# Side-chain requirements for binding a helical site on an Arcticibacter DUF2383 protein

A surface that mixes hydrophobic and charged side chains poses a chemical problem: covering the nonpolar groups is favorable, but it can strip water from the charges beside them. The helical site studied here, on the DUF2383 domain-containing protein from Arcticibacter, was of this kind, with phenylalanine, methionine and leucine set among glutamates and other polar residues.

Target sequence: MSYSENYNKQLHRLYKILQASHKGYLEAKNHTESSELKDLFEKYAIDRELLTQQMRDKIAHYGGNADLDHDDAVGLLHRGWLSLKTSLTANTAQNILESCRNADQVALDAYDDALQGEILNDFELKTFLMEQRLNINENYTELDRRYFSLFKKNPSL

Starting minibinder sequence: SVIDDLMRRVRNDEIPESELENEFFDALGRLEAAGGSDAELREFLRQGHVVIDEFRRLARLRQQ

Predicted starting complex, target first:
Amino acid sequence: MSYSENYNKQLHRLYKILQASHKGYLEAKNHTESSELKDLFEKYAIDRELLTQQMRDKIAHYGGNADLDHDDAVGLLHRGWLSLKTSLTANTAQNILESCRNADQVALDAYDDALQGEILNDFELKTFLMEQRLNINENYTELDRRYFSLFKKNPSL
Amino acid sequence: SVIDDLMRRVRNDEIPESELENEFFDALGRLEAAGGSDAELREFLRQGHVVIDEFRRLARLRQQ
Repeated sequence: MSYSENYNKQLHRLYKILQASHKGYLEAKNHTESSELKDLFEKYAIDRELLTQQMRDKIAHYGGNADLDHDDAVGLLHRGWLSLKTSLTANTAQNILESCRNADQVALDAYDDALQGEILNDFELKTFLMEQRLNINENYTELDRRYFSLFKKNPSL
Repeated sequence: SVIDDLMRRVRNDEIPESELENEFFDALGRLEAAGGSDAELREFLRQGHVVIDEFRRLARLRQQ
């Protein structure tokens, strides 16, 4: 059973981000009236729940415990999904979409940071993180496209 | 292709695991830098799993 303290720290940080994004997309779904946006946010909440469970299982596989409290994720949670909390108070679809998009960018950056770390030569773990990052990026790209389509159109010429 | 070459070297016992992993990630990095789509990256990762699984299967068998 080979499990470094650095793997534990990095994986738990990502786990907390995934938990927050799952809850965040559920909140976004519940605070929008658009059936199209409700369907999108529901799909993303489901995707994040799956990623969260996968990460929980991966932590356990390496001998860790996903339920342990780790302070390293607090700053990322504040930058990402705290902004959504403010947008839900404002209750506009544009602000909610923008906050979700920004929070997914924070998540992508956190995965990139982890992939630069001590995970370098662990094929199973590196490919696992890359595969999760691809799922998040696919969600982000579609969210970004919809945000610009609905609220940030190209200028008329 | 890089994946086909790696598999051939694996089957011929011409590559240790650490070198296999390094070459795989170097090739993946080049695909990313060349603007590989998410679908292309996902398929490349799937092919990498196939190669590594075969390496480990053959390594186990060679140990008797």

All structures and judgments of binding were computed rather than measured. Each variant of the 64-residue binder was made from the best design so far and compared with it. Residues numbered above 100 belong to the target.

## 1. Glu21 to Asn, Leu45 to Ile and Ile52 to Val

The variant combining Glu21 to Asn, Leu45 to Ile and Ile52 to Val was predicted to bind far more tightly than the starting design. Position 21 in binder helix 2 and position 52 in helix 3 both stayed against target Phe123. Position 45 kept Thr127 but exchanged Met130 for Glu131. Elsewhere, hydrogen bonds from binder Asp38 to Asn137 and from His49 to Glu131 disappeared. A better steric fit may have outweighed these losses, although no single mutation could be credited. All three were carried forward.

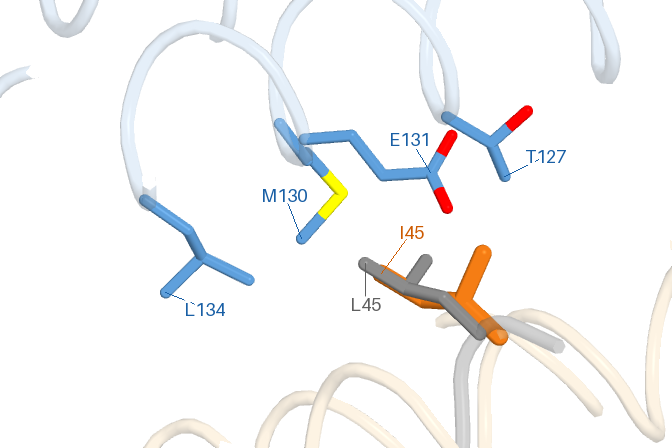
Leu45 to Ile, with the old side chain in gray, the new one in orange and target Thr127, Met130, Glu131 and Leu134 in blue. Each close-up shows one of several predicted models, with close polar atoms joined by dashes; some don't hold up in repeat predictions, and the text doesn't count them.

## 2. Val52 to Glu

When introduced into the binder, Val52 to Glu impaired predicted binding. The glutamate still touched target Phe123, but a carboxylate probably suited that nonpolar ring less well than valine, particularly with the acidic Glu124 nearby. Val52 was retained.

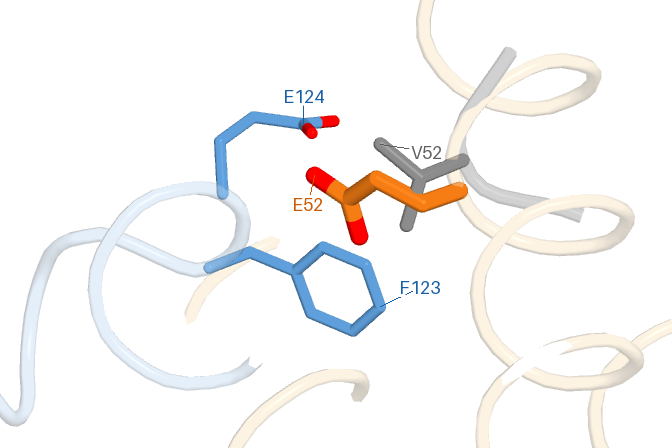
Val52 to Glu beside target Phe123 and Glu124.

## 3. Asp38 to Asn

With Asp38 to Asn, the modelled association seemed to improve. The aspartate, in helix 3, had held a negative charge close to target Glu138. Asparagine, similar in size but neutral, preserved the contact and formed a hydrogen bond to that glutamate. Relief of charge repulsion was a likely explanation, and the mutation was kept.

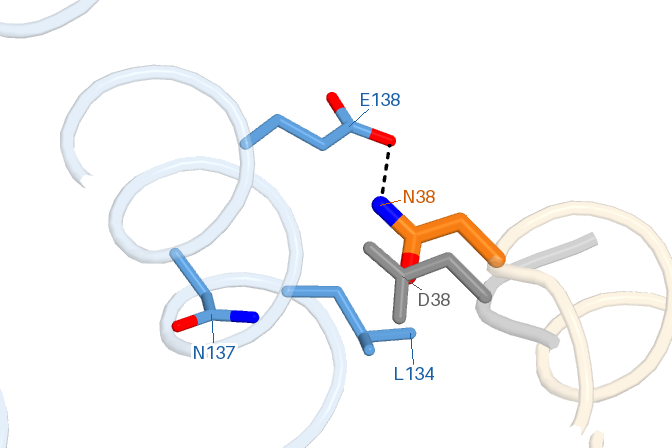
Asp38 to Asn with target Leu134, Asn137 and Glu138.

## 4. Pro16 to Glu, Glu17 to Gln and Asn38 to Gly

Pro16 to Glu, Glu17 to Gln and Asn38 to Gly gave a variant expected to bind more tightly than the best design so far. Positions 16, in a loop, and 17, in helix 2, had no persistent contact with the target before or after. Gly38 gave up the hydrogen bond and only grazed target Leu134 and Glu138. These contacts did not explain the gain, but the bond was evidently dispensable in this combination. All three mutations were adopted.

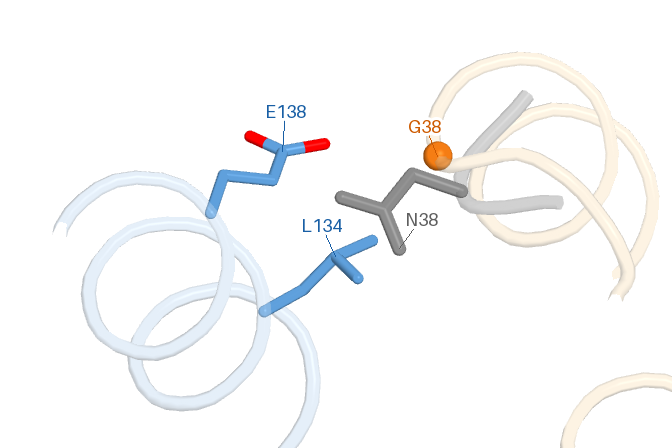
Asn38 to Gly near target Leu134 and Glu138.

## 5. Asn21 to Gln, Phe25 to Tyr and Arg56 to Gln

Introducing Asn21 to Gln, Phe25 to Tyr and Arg56 to Gln weakened computed binding. Position 21 remained on target Phe123. Binder Phe25, in helix 2, had spanned Phe123, Lys126, Thr127 and Met130, whereas tyrosine lost Thr127. Gln56 could not replace the arginine's salt bridge to target Glu124, and binder His49 also lost contact with that glutamate. Either region could have caused the decline, and the variant was set aside.

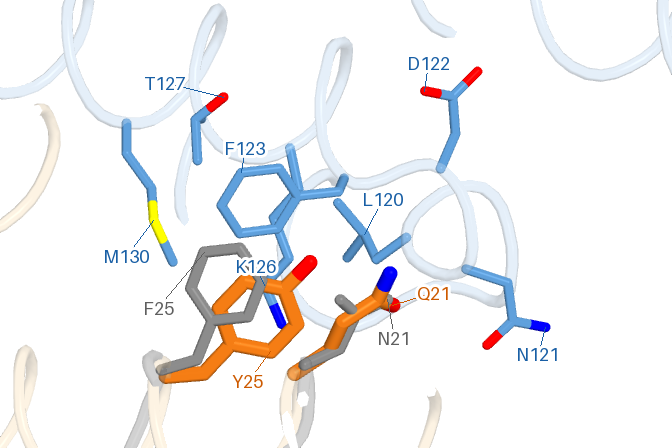
Phe25 to Tyr and Asn21 to Gln with target residues including Phe123, Lys126, Thr127 and Met130.

## 6. Asn21 to Met, Phe24 to Val and Arg42 to Leu

With Asn21 to Met, Phe24 to Val and Arg42 to Leu, the predicted association deteriorated sharply. Binder Asn21 and Phe24 had rested against target Phe123, while Arg42 had lain against Leu134 and formed a salt bridge with Glu138. The variant could not be placed reliably, so its contacts were unknown. Losing an aromatic ring, a charge or both may have been responsible. None of the mutations was kept.

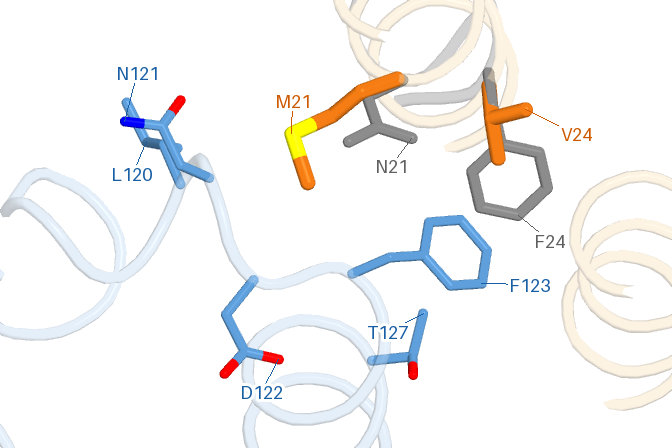
Asn21 to Met and Phe24 to Val, overlaid on the earlier design's pose, near target Asn121, Phe123 and Thr127.

## 7. Ile45 to Ala

Ile45 to Ala was predicted to give a much looser complex than the best design so far. Isoleucine had fitted against target Thr127 and Glu131, whereas alanine only brushed Glu131. A lone methyl group probably left a gap in the middle of the interface, and Ile45 stayed.

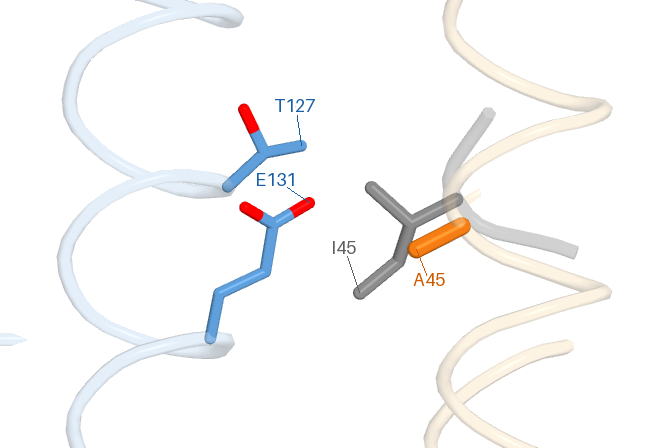
Ile45 to Ala opposite target Thr127 and Glu131.

## 8. Leu28 to Trp, His49 to Ile and Val52 to Met

Introduced together, Leu28 to Trp, His49 to Ile and Val52 to Met greatly impaired modelled binding. Positions 28 and 52 kept their respective target partners, Met130 and Phe123. Binder His49 had touched Phe123 and Glu124 and hydrogen-bonded to Thr127, but isoleucine, lacking a polar side chain, merely lay against Thr127. Binder Ile45 gained contact with Met130. The lost histidine interactions were a plausible cause, as was the added bulk at the other positions. The variant was dropped.

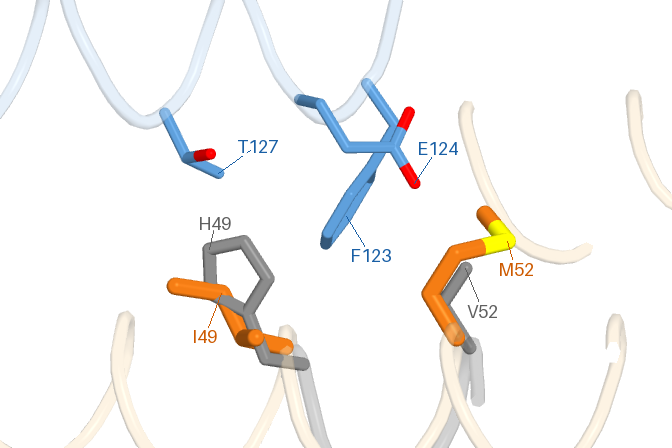
His49 to Ile and Val52 to Met with target Phe123, Glu124 and Thr127.

## 9. Phe24 to Tyr

With Phe24 to Tyr, the computed association seemed to weaken. Both rings met target Phe123, so the contacts offered no clear explanation. The added hydroxyl may have been costly to accommodate in nonpolar surroundings. Phe24 was retained.

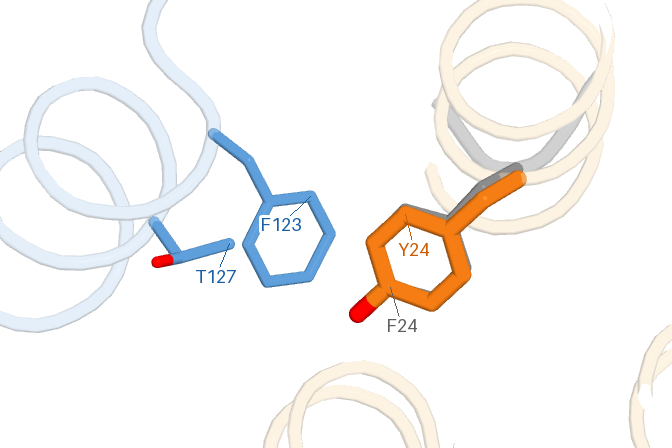
Phe24 to Tyr near target Phe123 and Thr127.

## 10. Phe25 to Arg

The Phe25 to Arg variant was expected to bind far more loosely and was discarded. Phenylalanine had covered target Phe123, Lys126, Thr127 and Met130, but no dependable arrangement emerged with arginine. The mutation presumably removed a broad hydrophobic contact and may also have brought a positive charge too near Lys126.

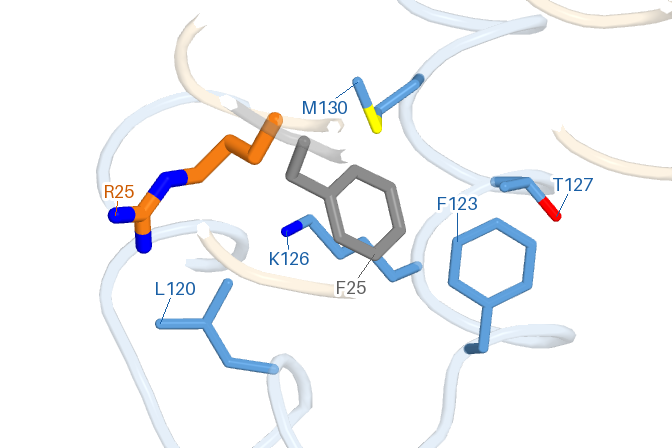
Phe25 to Arg with target Leu120, Phe123, Lys126, Thr127 and Met130.

## 11. Phe25 to Met, Leu28 to Gln and Arg42 to Trp

When made in the binder, Phe25 to Met, Leu28 to Gln and Arg42 to Trp severely impaired predicted binding. The bound geometry became uncertain. The mutations removed the ring at position 25, made a nonpolar partner of target Met130 polar, and eliminated the charge paired with Glu138. Their separate costs could not be resolved, and none was carried forward.

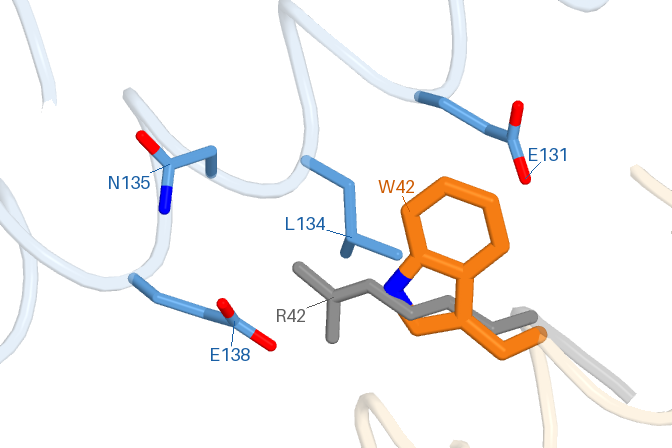
Arg42 to Trp, superimposed on the earlier design's pose, with target Glu131, Leu134, Asn135 and Glu138.

## 12. His49 to Ser, Val52 to Ile and Leu61 to Ala

With His49 to Ser, Val52 to Ile and Leu61 to Ala, the modelled association deteriorated markedly. Serine scarcely reached target Phe123 and lost both the Glu124 contact and the hydrogen bond to Thr127. Position 52 still met Phe123, and position 61 had no lasting target contact in either form. The contacts pointed to the histidine, as in variant 8, although neither variant isolated it. The best design so far was unchanged.

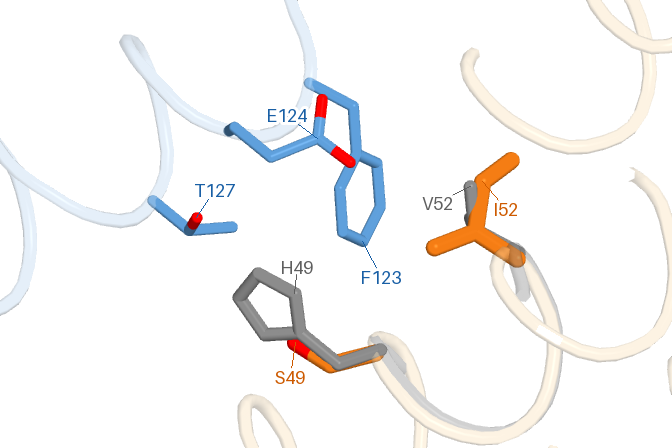
His49 to Ser and Val52 to Ile beside target Phe123, Glu124 and Thr127.

## 13. Phe25 to Tyr, Arg42 to Ile and Ile45 to Gln

Phe25 to Tyr, Arg42 to Ile and Ile45 to Gln were together predicted to loosen binding greatly. The original side chains had engaged the target from Phe123 to Glu138, and their replacements yielded no trustworthy placement. Added polarity at two packing positions may have compounded the loss of the Glu138 salt bridge. The variant was not kept.

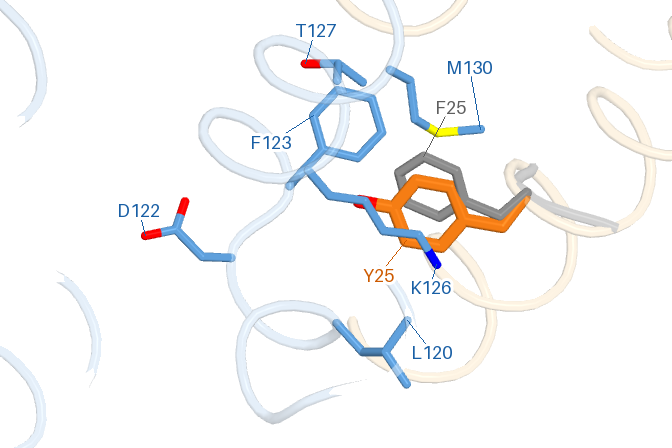
Phe25 to Tyr, overlaid on the earlier design's pose, among target residues including Phe123, Lys126, Thr127 and Met130.

## 14. Leu41 to Phe

Introducing Leu41 to Phe had no appreciable effect on computed binding. The ring maintained this helix 3 position's contact with target Leu134 and also reached Met130. There appeared to be room for a larger hydrophobic residue, but the extra contact brought no evident benefit, and Leu41 remained.

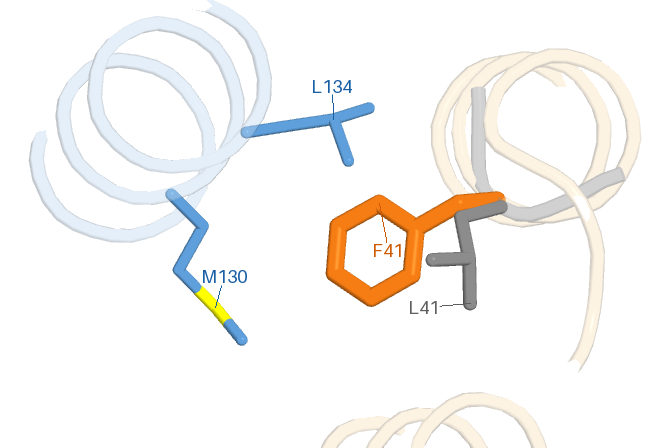
Leu41 to Phe with target Met130 and Leu134.

## 15. Ile45 to Lys

With Ile45 to Lys, the predicted association weakened drastically. Isoleucine had contacted target Thr127 and Glu131, so lysine might in principle have paired with the glutamate, yet no reliable complex was obtained. Compact nonpolar packing apparently mattered more here than complementary charge. Ile45 was retained.

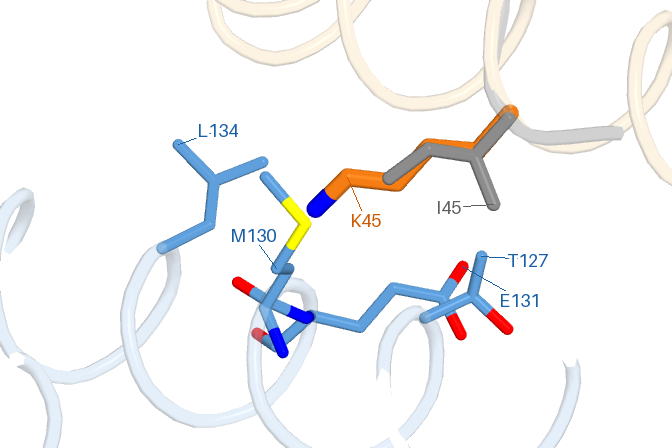
Ile45 to Lys, placed on the earlier design's pose, with target Thr127, Met130, Glu131 and Leu134.

## 16. Arg42 to Leu, Ile45 to Arg and Arg56 to Lys

The variant bearing Arg42 to Leu, Ile45 to Arg and Arg56 to Lys was expected to bind much more loosely. Its contacts could not be assigned with confidence. Lys56 preserved the charge that had paired with target Glu124, but Leu42 could not pair with Glu138, and Arg45 put a charge where lysine had fared poorly. The latter two mutations seemed the likelier causes, and all three were discarded.

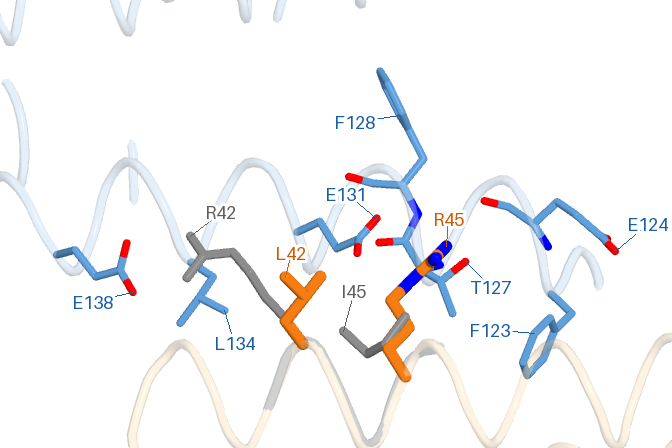
Ile45 to Arg and Arg42 to Leu, overlaid on the earlier design's pose, with target residues including Thr127, Glu131, Leu134 and Glu138.

## 17. Gly48 to Ala

When introduced into helix 3, Gly48 to Ala strongly impaired modelled binding. Glycine had only skimmed target Phe123, whereas alanine pressed against it. Although alanine generally favors helices, its methyl group may have intruded on space needed by the target's ring, so that more contact meant a poorer fit. Gly48 stayed.

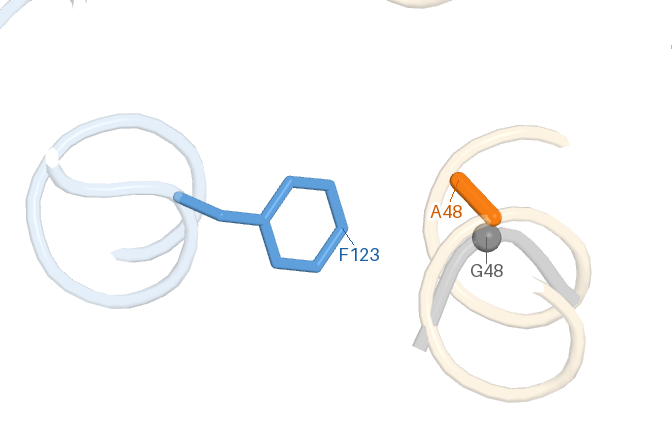
Gly48 to Ala beside target Phe123.

## 18. Arg42 to Val

With Arg42 to Val, the computed association seemed to deteriorate steeply. Arginine had supplied both packing against target Leu134 and a salt bridge to Glu138, while valine made only glancing contact with Glu131 and Leu134. This single mutation suggested that reach, charge or both were important, consistent with every combination that had replaced Arg42. The arginine was kept.

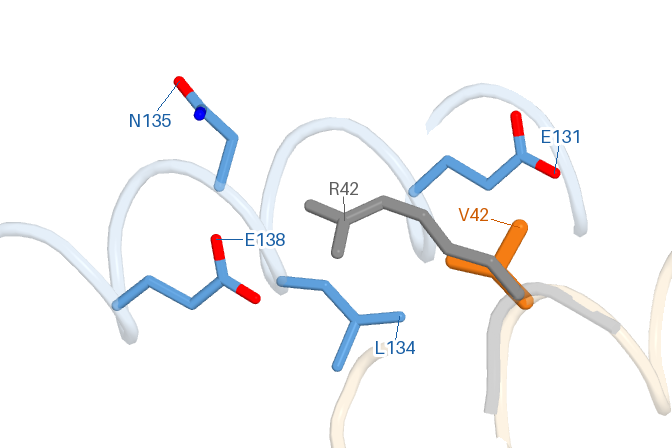
Arg42 to Val with target Glu131, Leu134, Asn135 and Glu138.

## The resulting design and the preferences of the site

Variant 4 was the best overall, with a confidently modelled interface and far better predicted binding than the start. It carried Pro16 to Glu, Glu17 to Gln, Glu21 to Asn, Asp38 to Gly, Leu45 to Ile and Ile52 to Val.

Final sequence: SVIDDLMRRVRNDEIEQSELNNEFFDALGRLEAAGGSGAELREFIRQGHVVVDEFRRLARLRQQ

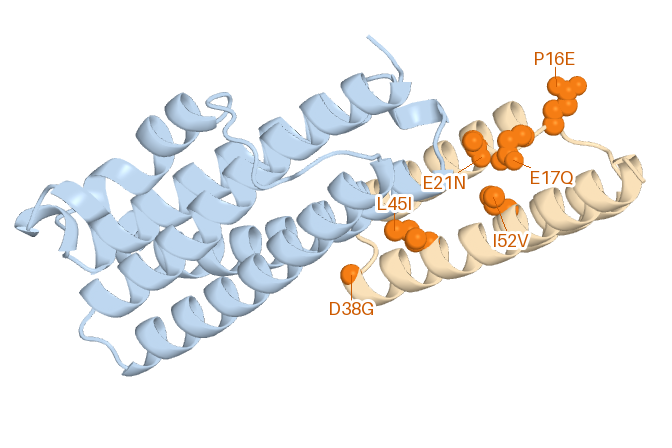
The final complex, with the target in pale blue, the binder in pale orange and side chains that differ from the start as orange spheres.

The predictions favored a close, largely nonpolar enclosure for target Phe123, with phenylalanines at binder positions 24 and 25, valine at 52 and glycine at 48, which apparently left room for the ring. Asn21 also touched that ring, though its contribution was never isolated. Further along, binder Leu28 covered Met130, Ile45 supplied nonpolar bulk against Thr127 and Glu131, and either leucine or phenylalanine at 41 served against Leu134.

Among polar contacts, the long, positive Arg42 opposite target Glu138 had the clearest support. His49, hydrogen-bonded to Thr127, and Arg56, paired with Glu124, were supported only by combined mutations. A neutral residue was preferred to aspartate at 38, while a similar closeness of like charges, between binder Asp53 and target Glu124, went untested. The predictions argued against a hydroxyl on the ring at 24, arginine at 25, a short nonpolar residue at 42, a tiny or positively charged residue at 45, even a methyl group at 48, and a negative charge at 52.